Shaping a nanobody against a gp18 domain protein

A loop tyrosine is the landmark of this site, sharing the surface with aspartates and with strands that carry isoleucine and phenylalanine side chains. The target is a cyanophage baseplate Pam3 plug gp18 domain-containing protein from Asaia, and the binder is a nanobody. All structures and binding effects here are computed, and none has been measured.

Target sequence: MTGIIPLTATPYQTLNIVLDGQNIRLDVQQRRTGVYLNVWLNDVQVVAGALALTDTYIVRAAYLGLPGDFAFIDLQGSDDPDYSGFGTRWFLFYSGA

Starting nanobody: QVQLQESGGGLVQPGGSLRLSCAASGSSISGDTVGWYRQVPGKERELVATIYENGLTNFADSARGRFTISRGNAKNTVYLQMNNLKPEDTAVYYCWSLDFGYEPTRTWGQGTQVTVSS

In silico complex, binder last:
């Protein structure tokens, strides 16, 4: 499946979602150096502190058991994401098999 | 690289309708996620409508029930049908496409002006 993960414009948030039949928890954190993601697959952490870069897959590691990957897409330019633009400029997409 | 050309904008009275077109060239967008967002001067851009590669759609609350998004038969054109237009729909409407492959690839067009005024 492909879809937008609905983020709010806040510096910290946690989402519990079902993607391709799997239980996914995402932490999305704004730090001074950028936006960072933590990902759990069925309650097992598979990604810790991945820096989000625009137009770049976050996980990049199919061997971790994830059915797909995430990417922030800047729909107004080519800058890396900032929490203030979630839902308006930077959109987090999930792209599955 | 895909190139996108918007058309169909113009001046329309409140309650009227317009159909925007987003025509792709250079490569196919039939497998892409495609959408529209709009820019009102002095305000943030709003994602209006999205059509995914499997045909599912999503709409902003401001557009739900009044707008529809579809692919043409050849699937290299995407349409935004806008009905019951209101003055607050006045904006530049941009088409964009997103192809997921080895790396995500996005493209957007130059925009088309929609003006809703009596």
């Amino acid at each position: 499946m492909t879809g937008i993960i609905p983020l709010t414009a806040t510096p910290y948030q946690t989402l519990n979602i079902v993607l391709d039949g799997q239980n996914i928890r995402l932490d999305v954190q704004q730090r001074r150096t950028g936006v960072y993601l933590n990902v759990w697959l069925n309650d097992v952490q598979v990604v810790a502190g991945a820096l989000a870069l625009t137009d770049t897959y976050i996980v990049r590691a199919a061997y971790l058991g994830l059915p797909g990957d995430f990417a922030f897409i800047d729909l107004q330019g080519s800058d890396d994401p900032d929490y203030s633009g979630f839902g308006t400029r930077w959109f987090l997409f999930y792209s599955g098999a | 690289q895909v190139q996108l050309q918007e058309s169909g904008g113009g001046l329309v009275q409140p309650g009227g309708s317009l159909r925007l077109s987003c025509a792709a060239s250079g490569s196919s967008i039939s497998g892409d996620t495609v959408g529209w967002y709009r820019q009102v001067p002095g305000k943030e851009r709003e994602l209006v409508a999205t059509i995914y590669e499997n045909g599912l759609t999503n709409f902003a609350d401001s557009a739900r029930g009044r707008f529809t998004i579809s692919r043409g038969n050849a699937k290299n054109t995407v349409y935004l049908q806008m009905n019951n237009l209101k003055p607050e729909d006045t904006a530049v409407y941009y088409c964009w496409s997103l192809d997921f492959g080895y790396e995500p690839t996005r493209t957007w067009g130059q925009g088309t002006q929609v003006t809703v005024s009596s």

Residues are numbered sequentially along each chain, without an antibody numbering scheme. At the start, the binder's CDR3 loop lies across target Asp55, Tyr57, Ile73 and Phe93, its CDR2 loop meets the target's N-terminal strand, and its framework reaches the target loop around Gln76. Each variant is made from the running best, initially this nanobody, and compared with it.

What does P104I do in CDR3?

Result: It is predicted to improve binding and becomes the running best. Isoleucine rests against target Asp55, Thr56 and Tyr57, as proline did, while binder Phe100 gains a backbone hydrogen bond to Tyr57. Removing proline's constraint may let the loop settle more comfortably.

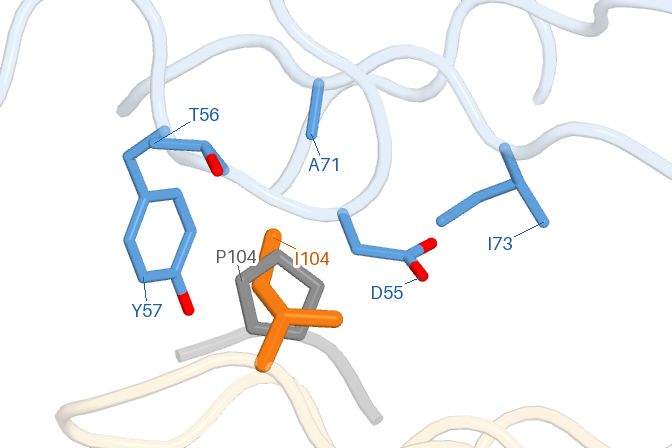
P104I beside target Asp55, Thr56 and Tyr57, with the old side chain gray, the new one orange and target residues blue. These views use one predicted model apiece and draw its polar contacts as dashes; some don't hold up in repeat predictions, and the text doesn't count them.

How does F100N, also in CDR3, fare?

Result: It comes out far behind in the prediction. Phenylalanine spanned target Thr2, Tyr57, Phe93 and Ser95; with asparagine, the binder cannot be placed reliably. A small polar amide is probably a poor partner for this partly aromatic surface.

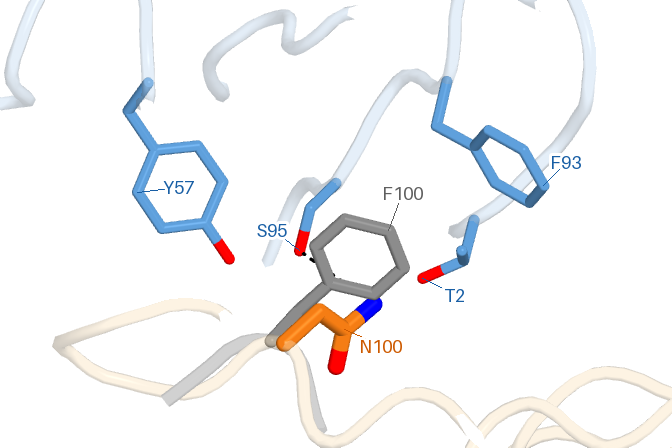
F100N with target Thr2, Tyr57, Phe93 and Ser95.

What happens when Y52S in CDR2 joins I104Y and R106F in CDR3?

Result: The variant underperforms badly in silico, with no dependable model of the complex. Binder Tyr52 had hydrogen-bonded to the backbone of target Ile4, Ile104 had lain against target Tyr57, and Arg106 had formed a salt bridge with target Asp55. Phenylalanine cannot supply that charge, but the blame cannot be divided among the substitutions.

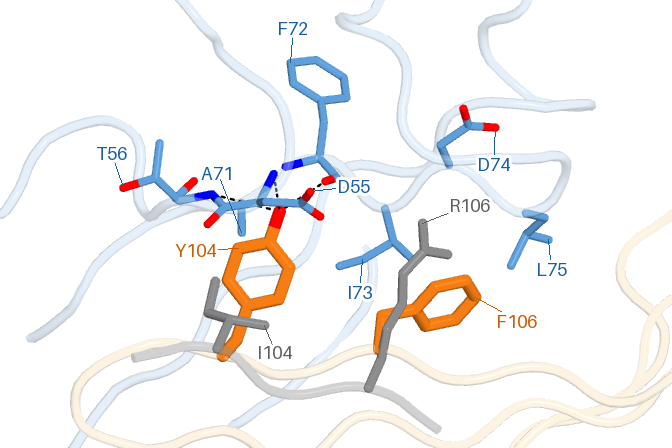
I104Y and R106F near target Asp55, Thr56, Ile73 and Asp74.

What about Y52Q, L98M and R106Y together?

Result: They are predicted to impair binding severely, and the binder's placement is uncertain. In CDR3, Leu98 had touched target Ile73 and Phe93. Methionine keeps that position nonpolar, while the other substitutions remove the ring at 52 and the charge at 106. Any of the three could contribute.

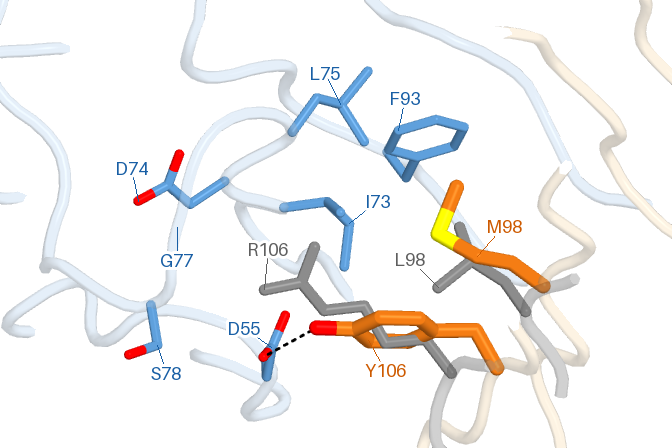
R106Y and L98M near target Asp55, Ile73, Gly77 and Phe93.

What does Y52R do alone?

Result: It comes out behind in the prediction. Arginine still meets target Gly3, but gives up tyrosine's contact with Thr2 and its bond to the Ile4 backbone. Binder Arg45 also loses a hydrogen bond to target Leu75, and new contacts from binder Phe100 and Ile104 to target Ile73 apparently do not compensate.

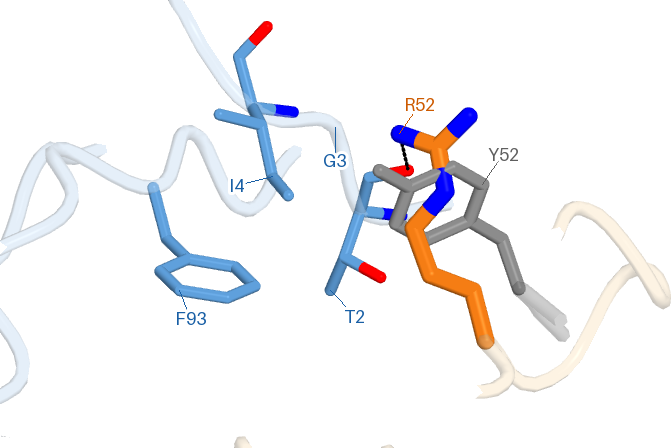
Y52R beside target Thr2, Gly3 and Ile4.

And Y52K?

Result: This variant underperforms by a wide margin in silico. Lysine keeps only the contact with target Thr2, and binder Tyr37 no longer rests on target Leu75. Both results suggest that the N-terminal strand suits a flat ring with a hydroxyl better than a flexible, charged chain.

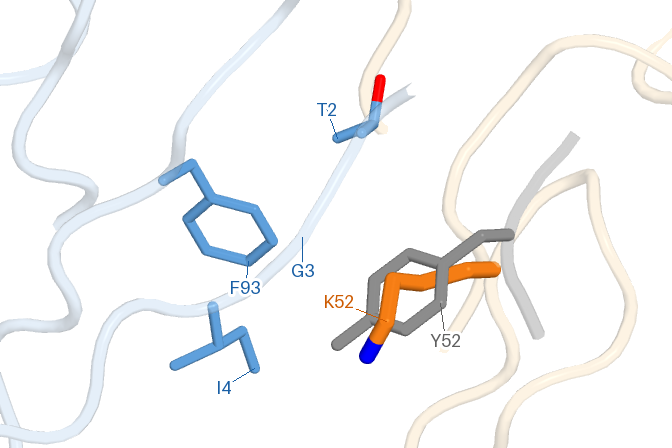
Y52K beside target Thr2, Gly3 and Ile4.

How does R106K compare?

Result: It outperforms the running best in silico and is carried forward with P104I. Lysine preserves the salt bridge to target Asp55 and the hydrogen bonds to the backbone of Asp74 and Gly77, while dropping arginine's contact with Ile73. Its compact charged tip may fit among these oxygen atoms more easily.

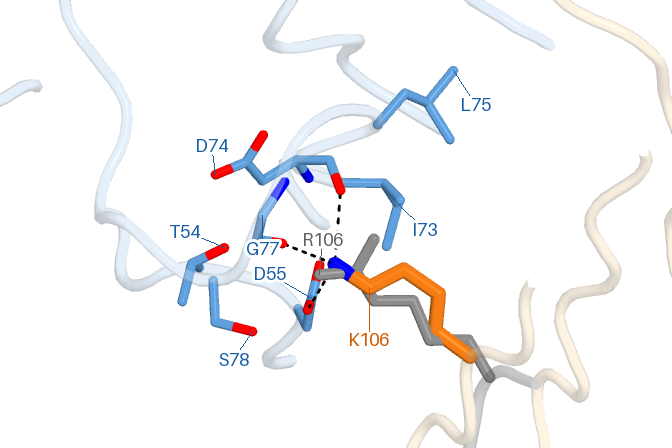
R106K among target Asp55, Ile73, Asp74 and Gly77.

What follows from T50S in CDR2 with F100M and Y102D in CDR3?

Result: The combination is predicted to impair binding. Binder positions 50 and 102 only graze target Ile4 and Tyr57, respectively, before and after. Met100 keeps most of phenylalanine's contacts but misses target Thr2, making the lost ring a plausible, though unisolated, cause.

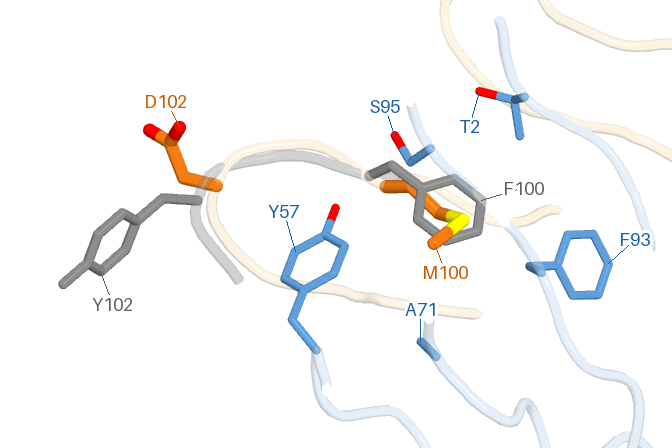
F100M and Y102D with target Thr2, Tyr57, Phe93 and Ser95.

How do Y52L, W96V and G101R fare as a set?

Result: They come out far behind in the prediction. Leu52 touches target Ile4 but lacks tyrosine's hydrogen bond. In CDR3, Val96 loses tryptophan's contacts with target Leu75 and Phe93, and Arg101 loses glycine's backbone bond to target Tyr57. Several supports disappear together, and gains elsewhere, including a bond from binder Arg45 to target Gln76, seem insufficient.

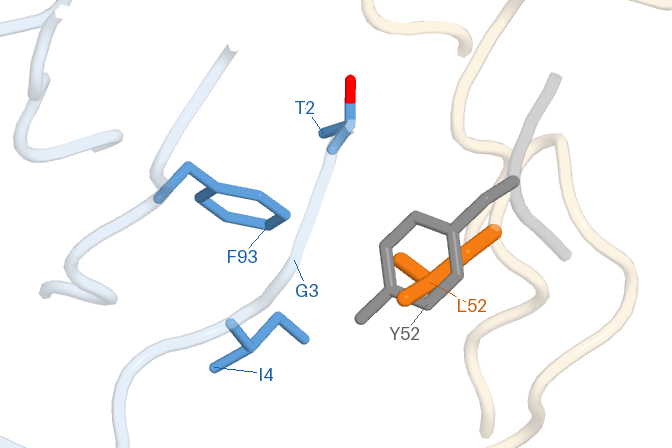
Y52L beside target Thr2, Gly3 and Ile4.

What is the effect of I104F?

Result: It is predicted to impair binding greatly. Isoleucine by now contacts target Asp55, Thr56, Tyr57 and Ile73. Phenylalanine trades Thr56 for Ala71, and binder Trp108 loses contact with target Leu75. The larger ring may be too bulky here, shifting other parts of the interface.

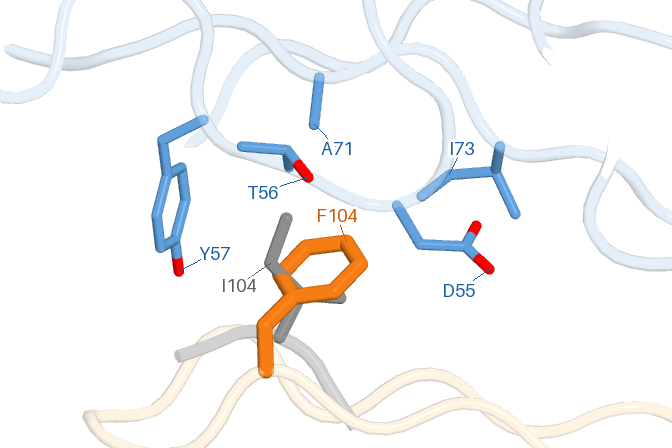
I104F among target Asp55, Thr56, Tyr57, Ala71 and Ile73.

Where do E53Q, L98I and G101W leave the design?

Result: It underperforms in silico. In CDR2, Gln53 keeps the hydrogen bond to target Thr2, and Ile98 in CDR3 still meets target Ile73 and Phe93. Trp101 loses the backbone bond to target Tyr57, and binder Trp108 parts from target Leu75. Both replacements of Gly101 have cost that bond, hinting that the loop needs glycine's flexibility, although neither was tested alone.

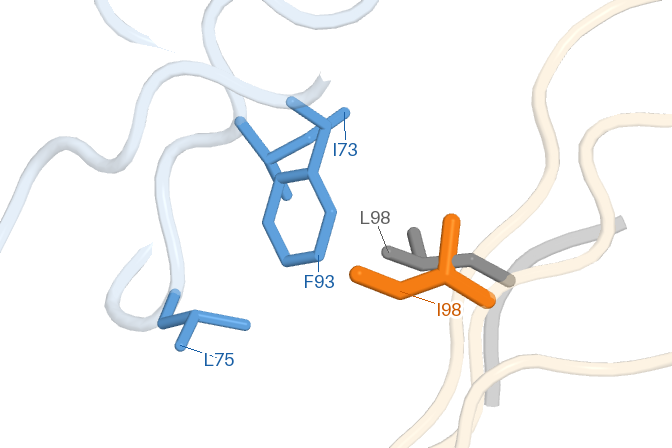
L98I with target Ile73, Leu75 and Phe93.

What does N54D do in CDR2?

Result: It comes out about level in the prediction and is not kept. Neither asparagine nor aspartate makes a lasting contact with the target, which probably explains why the added charge matters little.

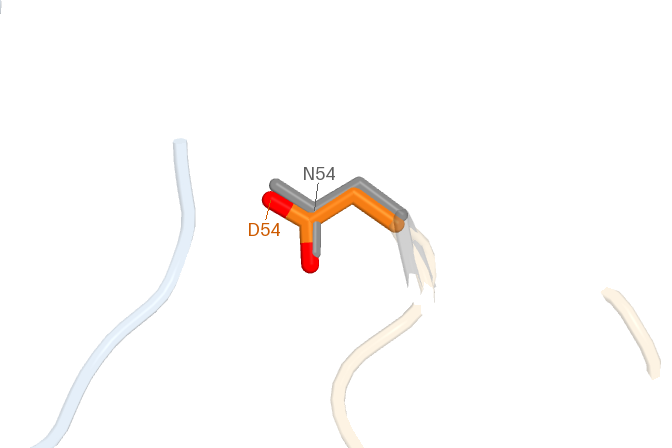
N54D, with no target residue close enough to be drawn.

How does the design respond to F100R?

Result: It underperforms heavily in silico. Arginine only brushes the surface that phenylalanine covered, losing target Phe93 and the backbone bond to Tyr57. Binder Tyr52 also loses its hold on target Thr2 and Ile4, and binder Ile104 on target Thr56, so the ring may help seat both loops.

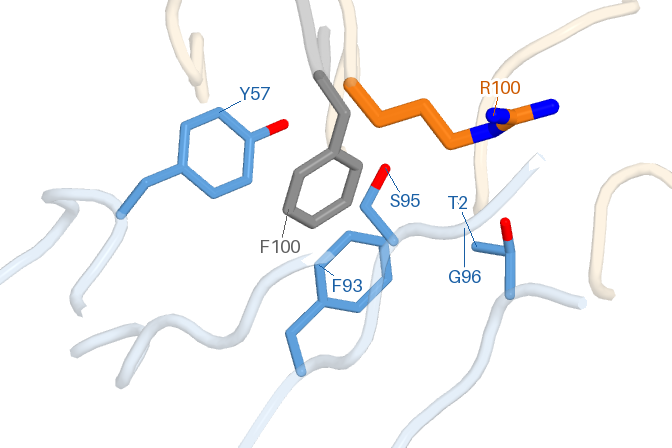
F100R with target Thr2, Tyr57, Phe93, Ser95 and Gly96.

What comes of combining Y52M, E53W and F100L?

Result: The variant comes out far behind in the prediction. Met52 retains only target Gly3, and Trp53 lies against target Met1 and Thr2 without glutamate's hydrogen bond. Leu100 adds a backbone bond to target Ser95 but stops packing against Tyr57. Nonpolar bulk seems a poor stand-in for the original rings, though the individual effects are unresolved.

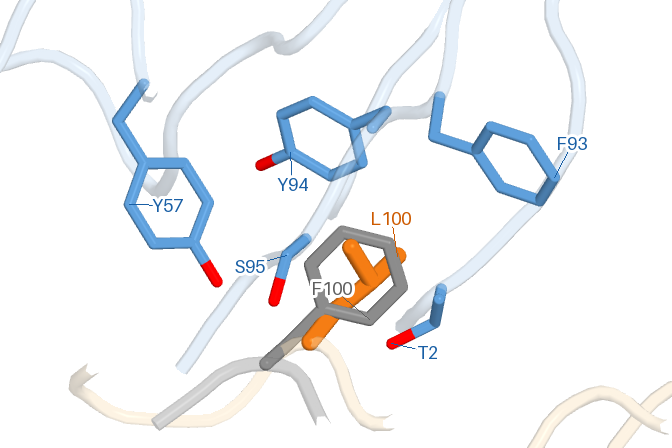
F100L with target Thr2, Tyr57, Phe93 and Ser95.

What about Y102F?

Result: Predicted binding is essentially unchanged, and the running best stays. Either ring merely skims target Tyr57, so the hydroxyl appears to contribute little.

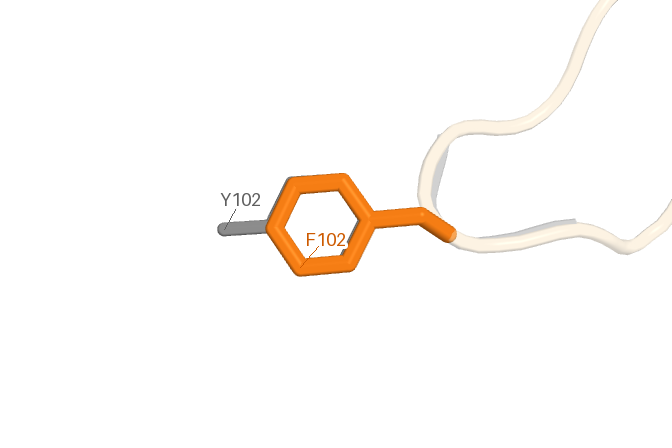
Y102F, with no target residue near enough to be shown.

How does L98H fare?

Result: It is predicted to impair binding sharply. Histidine keeps leucine's contact with target Ile73 but not Phe93, while binder Phe100 gains contact with Ile73. The likely cost is placing a polar ring against a hydrophobic patch that offers it few hydrogen-bonding partners.

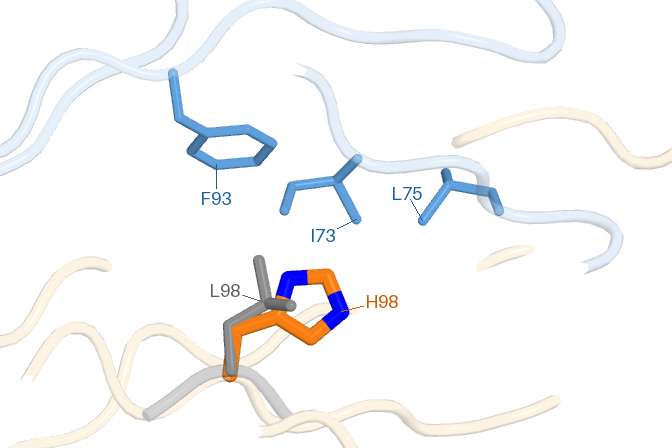
L98H with target Ile73, Leu75 and Phe93.

What happens with E53K, N54D and L98V together?

Result: The variant comes out ahead in the prediction, and all three substitutions enter the running best. Lys53 gives up the hydrogen bond to target Thr2, and Asp54 stays out of contact. Val98 touches target Ile73 but not Phe93, while binder Phe100 gains Ile73. Histidine produced the same pattern, so these contacts do not explain the gain, though valine differs in being small and nonpolar. N54D was neutral alone, and the other two are not separated.

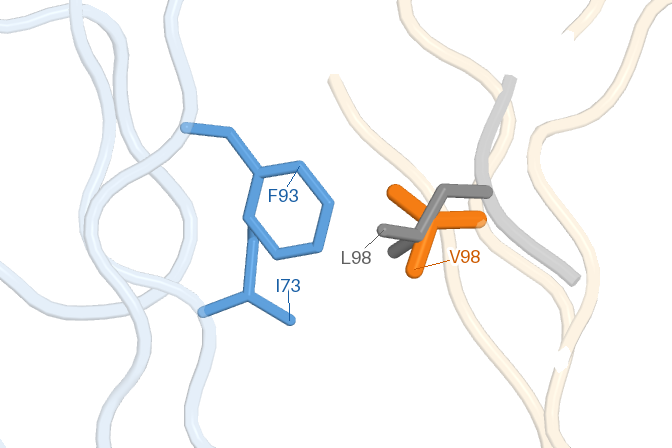
L98V with target Ile73 and Phe93.

How do F100Y, G101F and K106L compare?

Result: Together they underperform drastically in silico, leaving no trustworthy binding geometry. The variant adds a hydroxyl to the ring facing target Phe93, replaces the glycine bonded to target Tyr57 and removes the charge paired with target Asp55. Each is a possible cause.

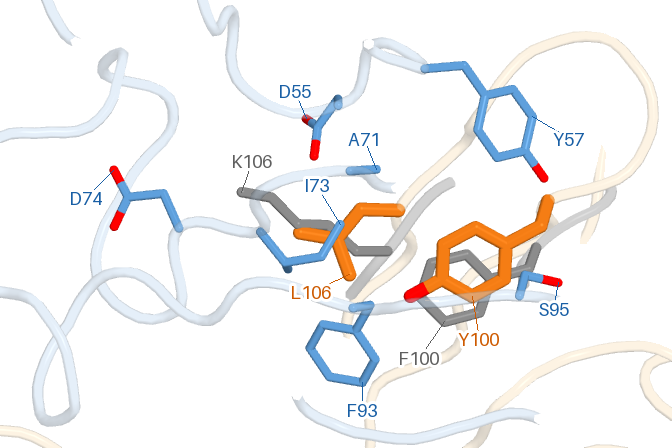
F100Y and K106L near target Asp55, Tyr57, Ile73 and Phe93.

What does K106R do in this background?

Result: Restoring arginine is predicted to impair binding, so lysine stays. Arginine keeps the salt bridge and the bonds to the target backbone, and even adds a hydrogen bond to target Ser78, but binder Tyr52 loses its bond to target Ile4. Lysine is preferred in both comparisons, perhaps because fit matters more here than extra contacts.

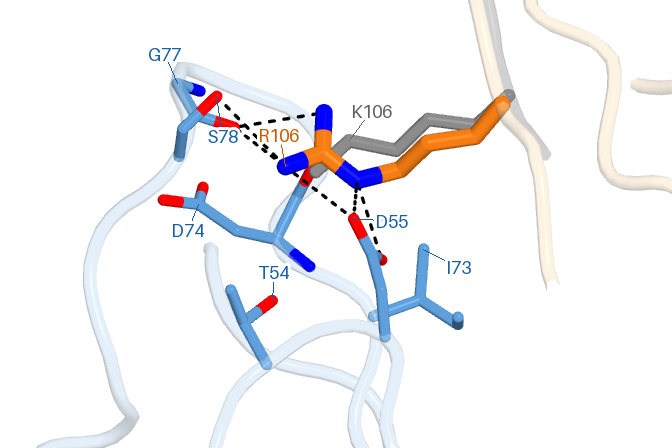
K106R among target Asp55, Asp74, Gly77 and Ser78.

The best design overall carries E53K, N54D, L98V, P104I and R106K. It comes out far ahead of the starting nanobody in the prediction, with a confidently modelled interface.

Final nanobody: QVQLQESGGGLVQPGGSLRLSCAASGSSISGDTVGWYRQVPGKERELVATIYKDGLTNFADSARGRFTISRGNAKNTVYLQMNNLKPEDTAVYYCWSVDFGYEITKTWGQGTQVTVSS

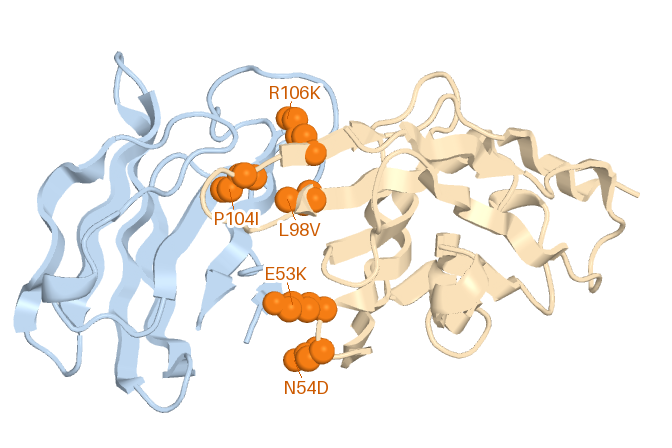
The whole final complex, with the target pale blue, the binder pale orange and side chains that differ from the start as orange spheres.

Against this target, the predictions favor a CDR3 that combines well-sized nonpolar side chains with a well-placed positive charge. Binder Phe100 spans target Thr2, Tyr57, Ile73, Phe93 and Ser95, supported by aliphatic residues, valine at 98 and isoleucine at 104. At binder position 106, lysine is preferred to arginine for pairing with target Asp55 and bonding to the backbone of Asp74 and Gly77. In CDR2, Tyr52 supplies a ring and a hydrogen bond for the target's N-terminal strand.

Binder Trp96 and Gly101 also look worth keeping, though the evidence comes only from combined substitutions. Framework Arg45, Leu47 and Trp108 complete the interface but were never varied, while binder positions 54 and 102 tolerate conservative changes. The predictions argue against flexible cations at 52, polar replacements at 98 or 100 and an aromatic ring at 104, and, less directly, against removing the positive charge at 106.